# Designing a Minibinder Against a DUF952 Domain-Containing Protein from Vampirovibrio

The target is a DUF952 domain-containing protein from Vampirovibrio, and the binder is a 68-residue minibinder.

Target sequence: MSHSETIYILCAPETFRQANLQGQFTTDSLATEGFIHASPGHQLNRVANAYFPEQSELLLLSVAVEALQAELRWEPSTHGELYPHLYGPLNLEAIVQTDLFRRQAHGGFEIRIP

Starting binder sequence: SIEEIDEGRQIMREIIRELRKRYFAVKREIKEKGKTKKRKRKLEEVALALRIAFLILLDLDILYQANL

Predicted structure:
């Protein structure tokens, strides 16, 4: 969709399955930090490899910003670059596409945005 | 471009997109003035059905990807 802004969320496939059963997507960070971590596309490889060391598979959720119900804020990370933080549960109808990635033989993920 | 995009997956994504589009159109109609409570309740039922349908298809798309 060339006319809508997209942000991305990486999660274990099990996390998405549970969100579908519950009717909304939540994360531990929502409870502990007050928001869900999302990512712009160019940061996905770094995030996947830095924050998911135990995962053999990752699901990439493409999220349409205009469909979000919770407040989205672009806030600086500890190194200064802005990251999208979602202050509330992710409503499932904002998820427009999913893509599954398996950890490569060399030990890392290669995430490609759609 | 991704050369290995499966035709079946492409068709499923198009259906999901259309169902989402209709869902949001119904949600907008619910917010319009002049609706009776009965009409609004009927529209809520249609929106729920649309939401269930495209979320089931999205979950099936994930299973399809997992089995490739």
């Amino acid at each position: 969709m060339s006319h809508s802004e997209t942000i991305y969320i990486l999660c274990a496939p099990e996390t998405f399955r549970q969100a579908n059963l519950q009717g909304q997507f939540t994360t531990d960070s929502l409870a502990t930090e007050g928001f869900i971590h999302a990512s712009p596309g160019h940061q996905l490889n770094r995030v996947a490899n830095a924050y998911f060391p135990e995962q053999s598979e990752l699901l990439l959720l493409s999220v349409a910003v205009e469909a979000l119900q919770a407040e989205l804020r672009w806030e600086p990370s500890t190194h200064g670059e802005l990251y999208p933080h979602l202050y509330g549960p992710l409503n499932l109808e904002a998820i427009v596409q999913t893509d599954l990635f398996r950890r490569q033989a060399h030990g890392g993920f290669e995430i490609r945005i759609p | 471009s991704i050369e290995e995009i499966d035709e079946g997956r492409q068709i499923m994504r198009e259906i999901i997109r259309e169902l989402r589009k209709r869902y949001f159109a119904v949600k907008r109609e619910i917010k319009e003035k002049g609706k009776t409570k009965k009409r609004k309740r009927k529209l809520e039922e249609v929106a729920l059905a649309l939401r269930i349908a495209f979320l089931i298809l999205l979950d099936l798309d994930i299973l399809y990807q997992a089995n490739l």

Every structure and every outcome below is computed, judged from modelled complexes and how well their interfaces score; nothing has been measured.

## 1. Histidine in place of Phe24

The first variant puts histidine in place of Phe24, in the binder's helix 1. The phenylalanine lies against the target's Ala67 and Glu93. By the score, the variant is level with the starting design, which stays the best design so far. His24 keeps its place against Glu93 and adds a side-chain hydrogen bond to that residue's backbone, but no longer packs on Ala67. The likely reason for the tie is that histidine is also a flat aromatic, and its new polar contact may offset the lost one.

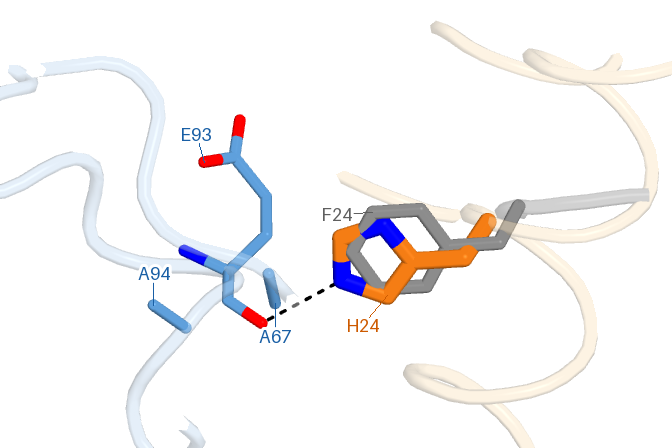
Histidine in place of Phe24, near the target's Ala67, Glu93 and Ala94, with the old side chain gray, the new one orange and the target's residues blue. Dashes in these pictures mark polar contacts in a single prediction; the discussion ignores those that don't recur across predictions.

## 2. Isoleucine in place of Leu55

Here isoleucine takes the place of Leu55, in the binder's helix 2, where the leucine packs on the target's Leu92. The variant is superior by the score and becomes the best design so far. Ile55 still packs on Leu92 and now reaches the target's Asn20 as well. The two side chains are equally greasy and differ only in where they branch, so the gain probably comes from a better fit of shape.

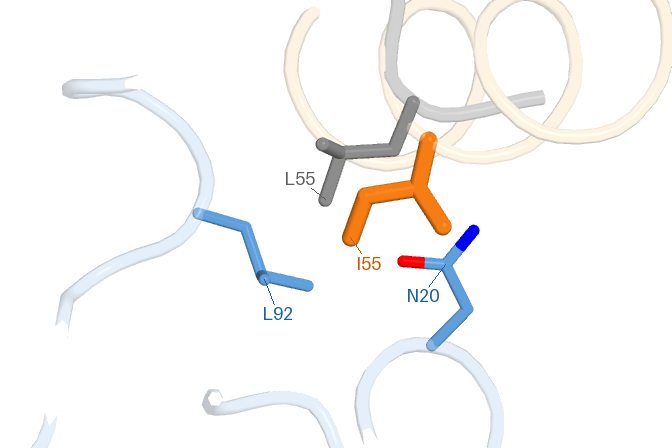
Isoleucine in place of Leu55, beside the target's Asn20 and Leu92.

## 3. Alanine in place of Glu7

This replacement, alanine for Glu7, falls near the start of the binder's helix 1. The glutamate has no steady contact with the target. Even so, the variant is inferior by the score, and the best design so far is kept. Ala7 touches nothing either, while the binder's Leu58 gains packing on the target's Ile95. The edit removes a negative charge, but the contacts do not show why that should matter.

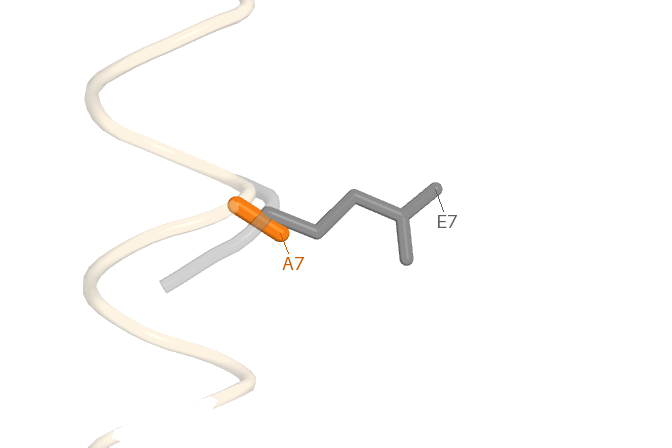
Alanine in place of Glu7, with no target residue close enough to be drawn.

## 4. Leucine in place of Phe24

Position 24 comes up again, this time with leucine replacing the phenylalanine that packs on the target's Ala67 and Glu93. By the score the variant is far inferior, so Phe24 stays. Leu24 still packs on Glu93 but leaves Ala67, and the binder's Arg20 picks up packing on Glu93. Losing Ala67 cannot be the whole story, because histidine lost it too and held level. What leucine lacks, and the other two share, is an aromatic ring, which is the likelier reason.

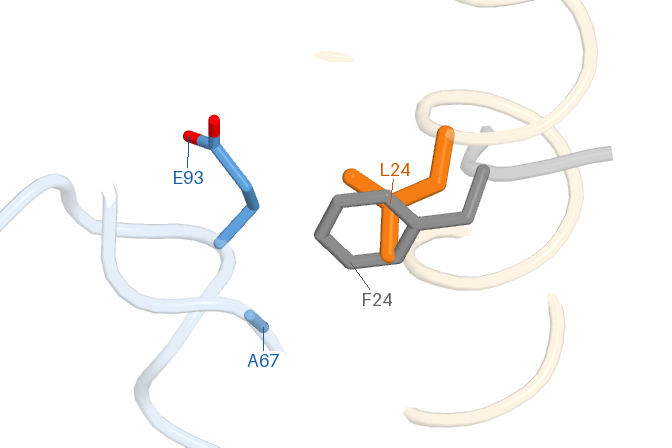
Leucine in place of Phe24, near the target's Ala67 and Glu93.

## 5. Lysine in place of Arg20

Lysine replaces Arg20, in the middle of the binder's helix 1. The arginine side chain hydrogen-bonds to the backbone of the target's Glu93 and packs on Val96. The variant is far inferior by the score, and the best design so far stands. The modelled complex never settles into an arrangement that can be trusted, so Lys20 has no contacts to read. Positive charge alone is evidently not enough; arginine's larger head, with more hydrogen-bonding groups, probably matters.

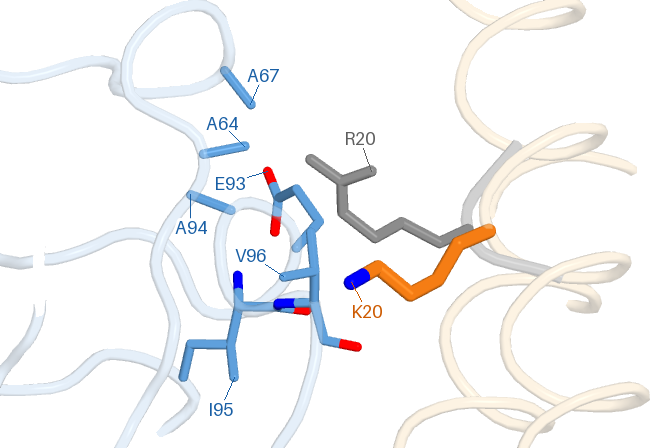
Lysine in place of Arg20, laid onto the earlier design's pose, near target residues including Glu93, Ile95 and Val96.

## 6. Methionine in place of Tyr23

The next variant has methionine in place of Tyr23, in the binder's helix 1. The tyrosine packs on the target's Glu93 and hydrogen-bonds to it. The score puts the two designs level, and the tyrosine version is kept. Met23 still packs on Glu93 but cannot make the hydrogen bond. Around it, the binder's Lys27 forms a salt bridge with Glu93 and Arg51 packs there too, which may make up for the loss.

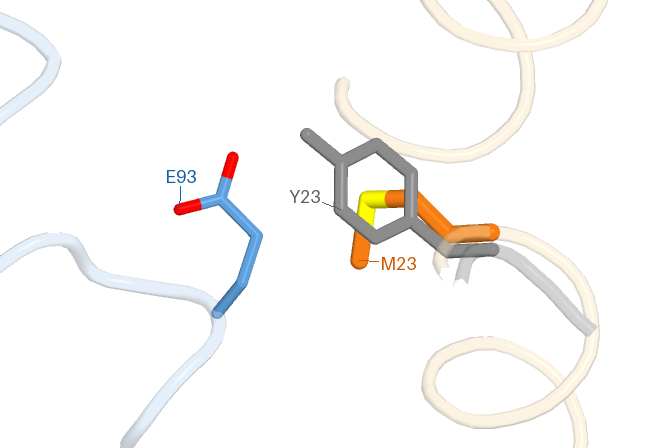
Methionine in place of Tyr23, beside the target's Glu93.

## 7. Lysine in place of Ile62

In helix 2 of the binder, lysine replaces Ile62, a residue that packs on the target's Phe16, Leu59 and Thr98. The result is far inferior by the score, and Ile62 remains. No dependable arrangement of the complex emerges, so there are no new contacts to describe. The probable reason is that a charged side chain suits this largely greasy spot poorly.

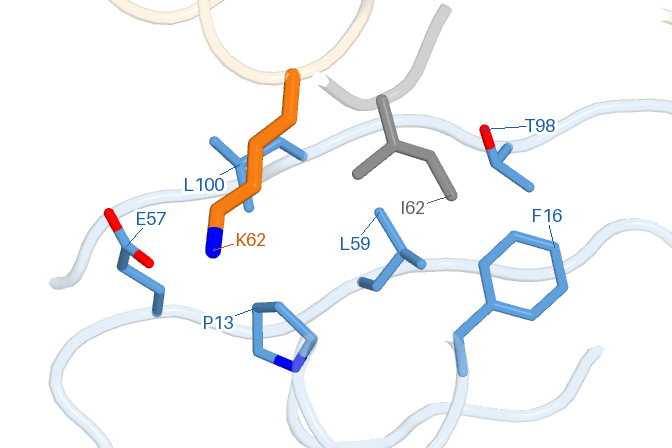
Lysine in place of Ile62, near target residues including Phe16, Leu59 and Thr98.

## 8. Valine in place of Gln65

Valine replaces Gln65, toward the end of the binder's helix 2. The glutamine is busy: its side chain hydrogen-bonds to the backbone of the target's Thr98 and Leu100 and to the Thr98 side chain, and it packs on Asp99 and Leu100. The variant scores far inferior, leaving the best design so far unchanged. Once more the prediction gives no trustworthy placement of the binder. Valine's side chain cannot hydrogen-bond at all, which probably explains much of the drop.

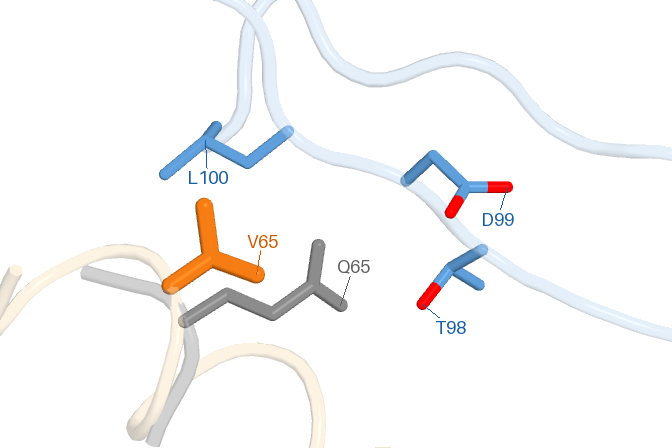
Valine in place of Gln65, laid onto the earlier design's pose, near the target's Thr98, Asp99 and Leu100.

## 9. Tyrosine in place of Ala66

Next door, tyrosine replaces Ala66. The alanine's only contact is a hydrogen bond from its own backbone to the target's Arg102. This variant is superior by the score and is carried forward as the best design so far. Tyr66 keeps the backbone bond, packs on the target's Pro13, Glu57 and Leu100, and hydrogen-bonds to Glu57. Elsewhere, the binder's Arg17 gains a hydrogen bond to the target's Gln97. A large aromatic side chain with a hydroxyl probably uses space that alanine leaves empty.

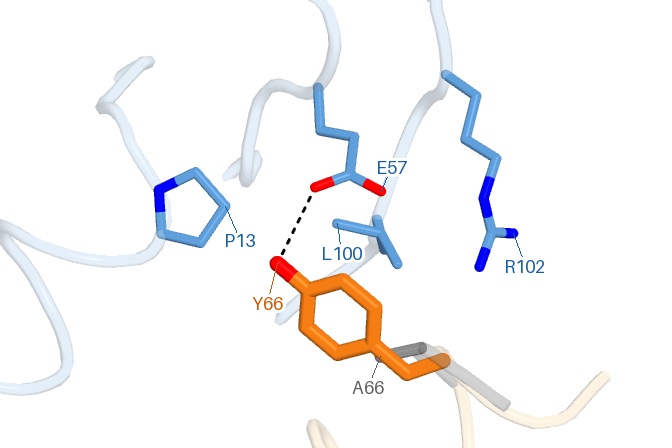
Tyrosine in place of Ala66, among the target's Pro13, Glu57, Leu100 and Arg102.

## 10. Tyrosine in place of Arg51

Tyrosine now replaces Arg51, in the binder's helix 2. The arginine hydrogen-bonds to the backbone of the target's Gly23 and forms a salt bridge with Glu93. The variant is inferior by the score, so Arg51 stays. Tyr51 keeps the bond to Gly23 and packs on Glu93, but being uncharged it cannot form the salt bridge. The binder's Tyr23 also loses its hydrogen bond to Glu93. Weaker pairing with that negative charge is the likely cause.

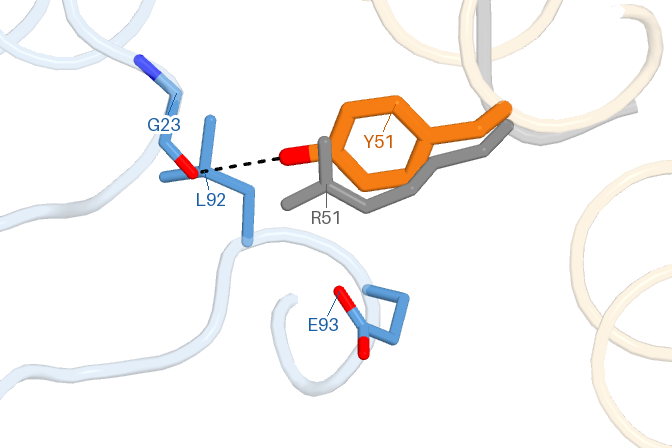
Tyrosine in place of Arg51, near the target's Gly23, Leu92 and Glu93.

## 11. Glutamine in place of Arg17

Glutamine replaces the binder's Arg17, in helix 1, which hydrogen-bonds to the target's Gln97. The change leaves the score level, and the arginine version is kept. Gln17 loses that bond and only grazes the target's Val96. The arginine's contact therefore seems to add little to the predicted binding.

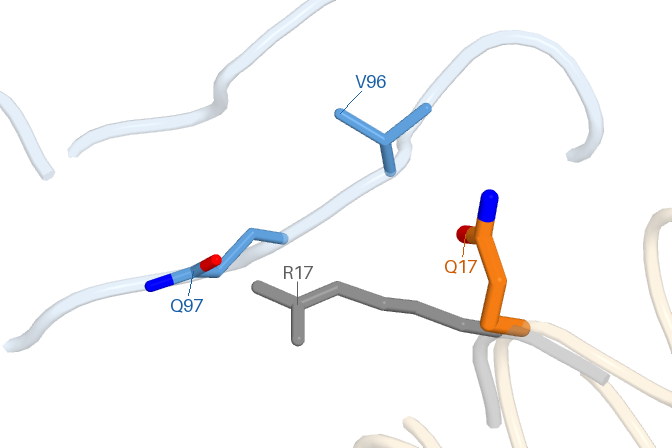
Glutamine in place of the binder's Arg17, near the target's Val96 and Gln97.

## 12. Asparagine in place of Phe54

This variant carries asparagine in place of Phe54, in the binder's helix 2, where the phenylalanine packs on the target's Leu92 and Glu93. It is far superior by the score and becomes the best design so far. The binder shifts on the target, and Asn54 now packs on Phe16 and Asn20 and hydrogen-bonds to Asn20.

Other binder residues move too. Arg20 gains a hydrogen bond to the backbone of Ile95, Arg51 gains one to the backbone of Asn20, and Leu50 packs on Glu93. Arg9 loses its bonds to Thr98 and Asp99, and Arg17 its bond to Gln97. A small polar side chain suits the polar Asn20, but with so much moving, the gain cannot be pinned on that contact alone.

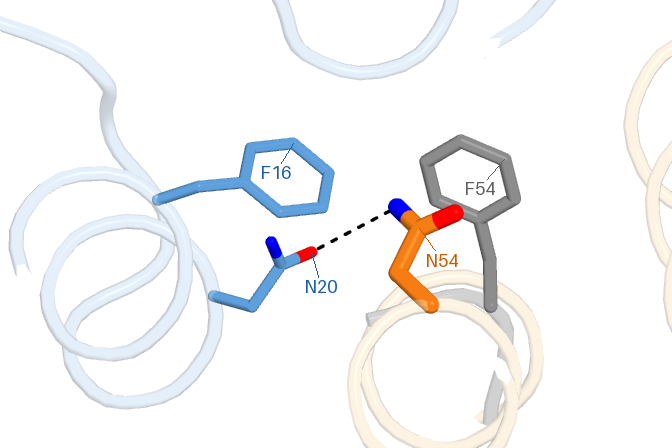
Asparagine in place of Phe54, with the old binder laid onto the new pose, near the target's Phe16 and Asn20.

## 13. Glutamine in place of Lys27

Glutamine replaces Lys27, in the binder's helix 1, where the lysine makes only slight contact with the target's Gln69. The two designs are level by the score, and Lys27 is kept. Gln27 makes the same slight contact. With so little at stake here, the lysine's charge appears to count for little.

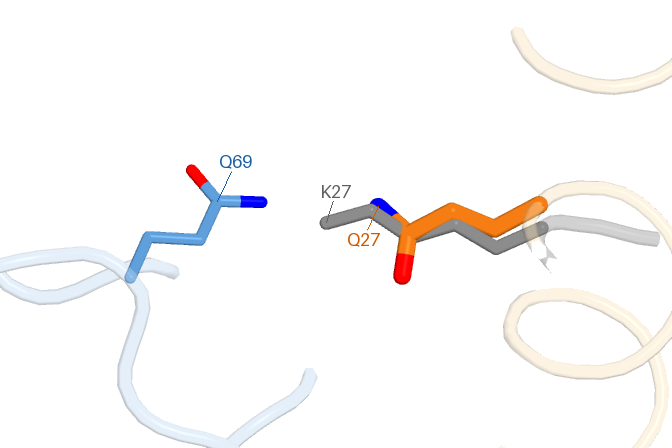
Glutamine in place of Lys27, near the target's Gln69.

## 14. Leucine in place of Tyr23

Position 23 returns, with leucine replacing the tyrosine that packs on the target's Glu93. The variant is far inferior by the score, and Tyr23 stays. Leu23 makes no steady contact. The binder's Arg20 also loses its bond to the backbone of Glu93 and its packing on Val96, and Phe24 leaves Ala67; a new salt bridge from Lys27 to Glu93 does not compensate. Leucine is shorter than tyrosine or methionine, so reach may be the issue.

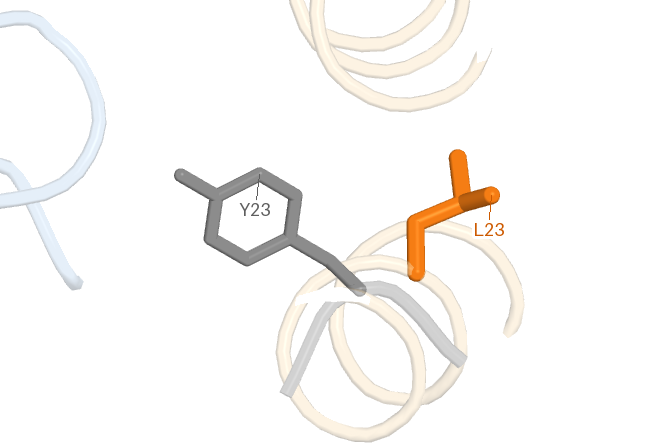
Leucine in place of Tyr23, with the old binder laid onto the new pose and no target residue close enough to be drawn.

## 15. Tryptophan in place of Gln65

Tryptophan replaces Gln65, which in the shifted pose hydrogen-bonds through its side chain to the backbone of the target's Leu100, packs on Leu100 and Arg102, and bonds through its own backbone to Arg102. By the score there is nothing to choose between them, and glutamine is kept. Trp65 reproduces every one of those contacts. Unlike valine, tryptophan has a side chain that can hydrogen-bond, which probably accounts for the tie.

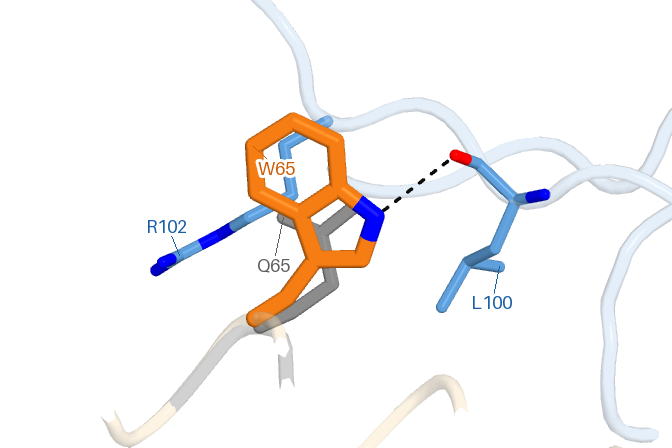
Tryptophan in place of Gln65, near the target's Leu100 and Arg102.

## 16. Threonine in place of Ile55

Threonine replaces Ile55, which now packs on the target's Asn20 and Leu21. The variant comes out level by the score, and isoleucine remains. Thr55 makes only light contact with the target's Arg17 and Asn20. Its small, partly polar side chain seems tolerable beside polar neighbours, though the thinner contact brings no gain.

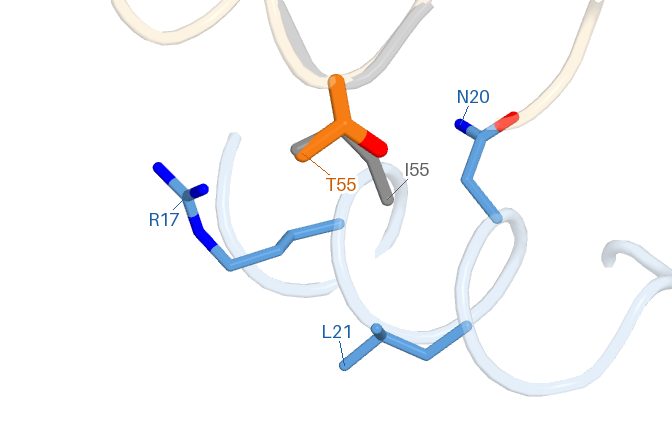
Threonine in place of Ile55, near the target's Arg17, Asn20 and Leu21.

## 17. Methionine in place of Arg20

Methionine replaces Arg20, whose side chain now hydrogen-bonds to the backbone of the target's Glu93 and Ile95 and packs on Val96. The variant is inferior by the score, and the best design so far is unchanged. Met20 keeps the packing on Val96 but has lost both hydrogen bonds, the probable reason for the drop.

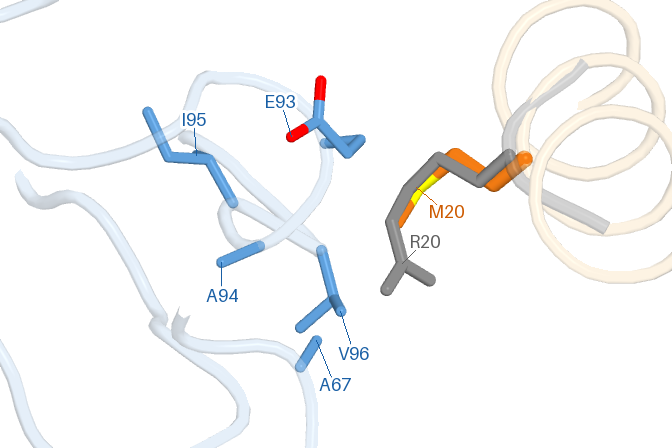
Methionine in place of Arg20, near target residues including Glu93, Ile95 and Val96.

## The best design

The overall best is the variant from trial 12, which carries Asn54, Ile55 and Tyr66. It is far superior to the starting design by the score, and its interface is predicted with confidence.

Final binder sequence: SIEEIDEGRQIMREIIRELRKRYFAVKREIKEKGKTKKRKRKLEEVALALRIANIILLDLDILYQYNL

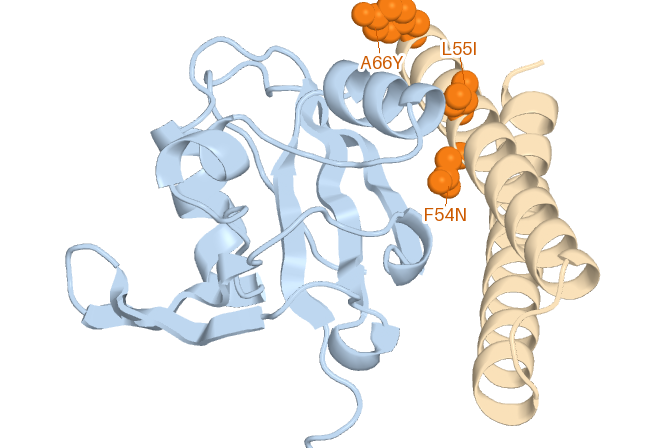
The whole final complex, with the target pale blue, the binder pale orange and the side chains that differ from the start shown as orange spheres.

## What this target wants from a binder

The predictions favor a two-helix interface. In helix 1, position 20 wants arginine, to bond with the backbone of the target's Glu93 and Ile95; neither lysine's charge nor methionine's bulk replaces it. Position 24 favors an aromatic side chain and position 23 a long one, tyrosine or methionine, against Glu93.

In helix 2, position 62 should stay greasy and uncharged. Position 65 needs a side chain that can hydrogen-bond to the backbone of Leu100. Position 54 favors asparagine beside the target's Asn20, though its benefit came with a shift of the whole binder. Position 55 accepts isoleucine or threonine, and position 66 favors tyrosine over alanine. Arginine beats tyrosine at position 51, but that was tested only before the shift.

Avoid leucine at 23 or 24, lysine at 20 or 62, and valine at 65. Positions 17 and 27 look free to change. Keep Glu7 too, even though its contacts do not explain its value.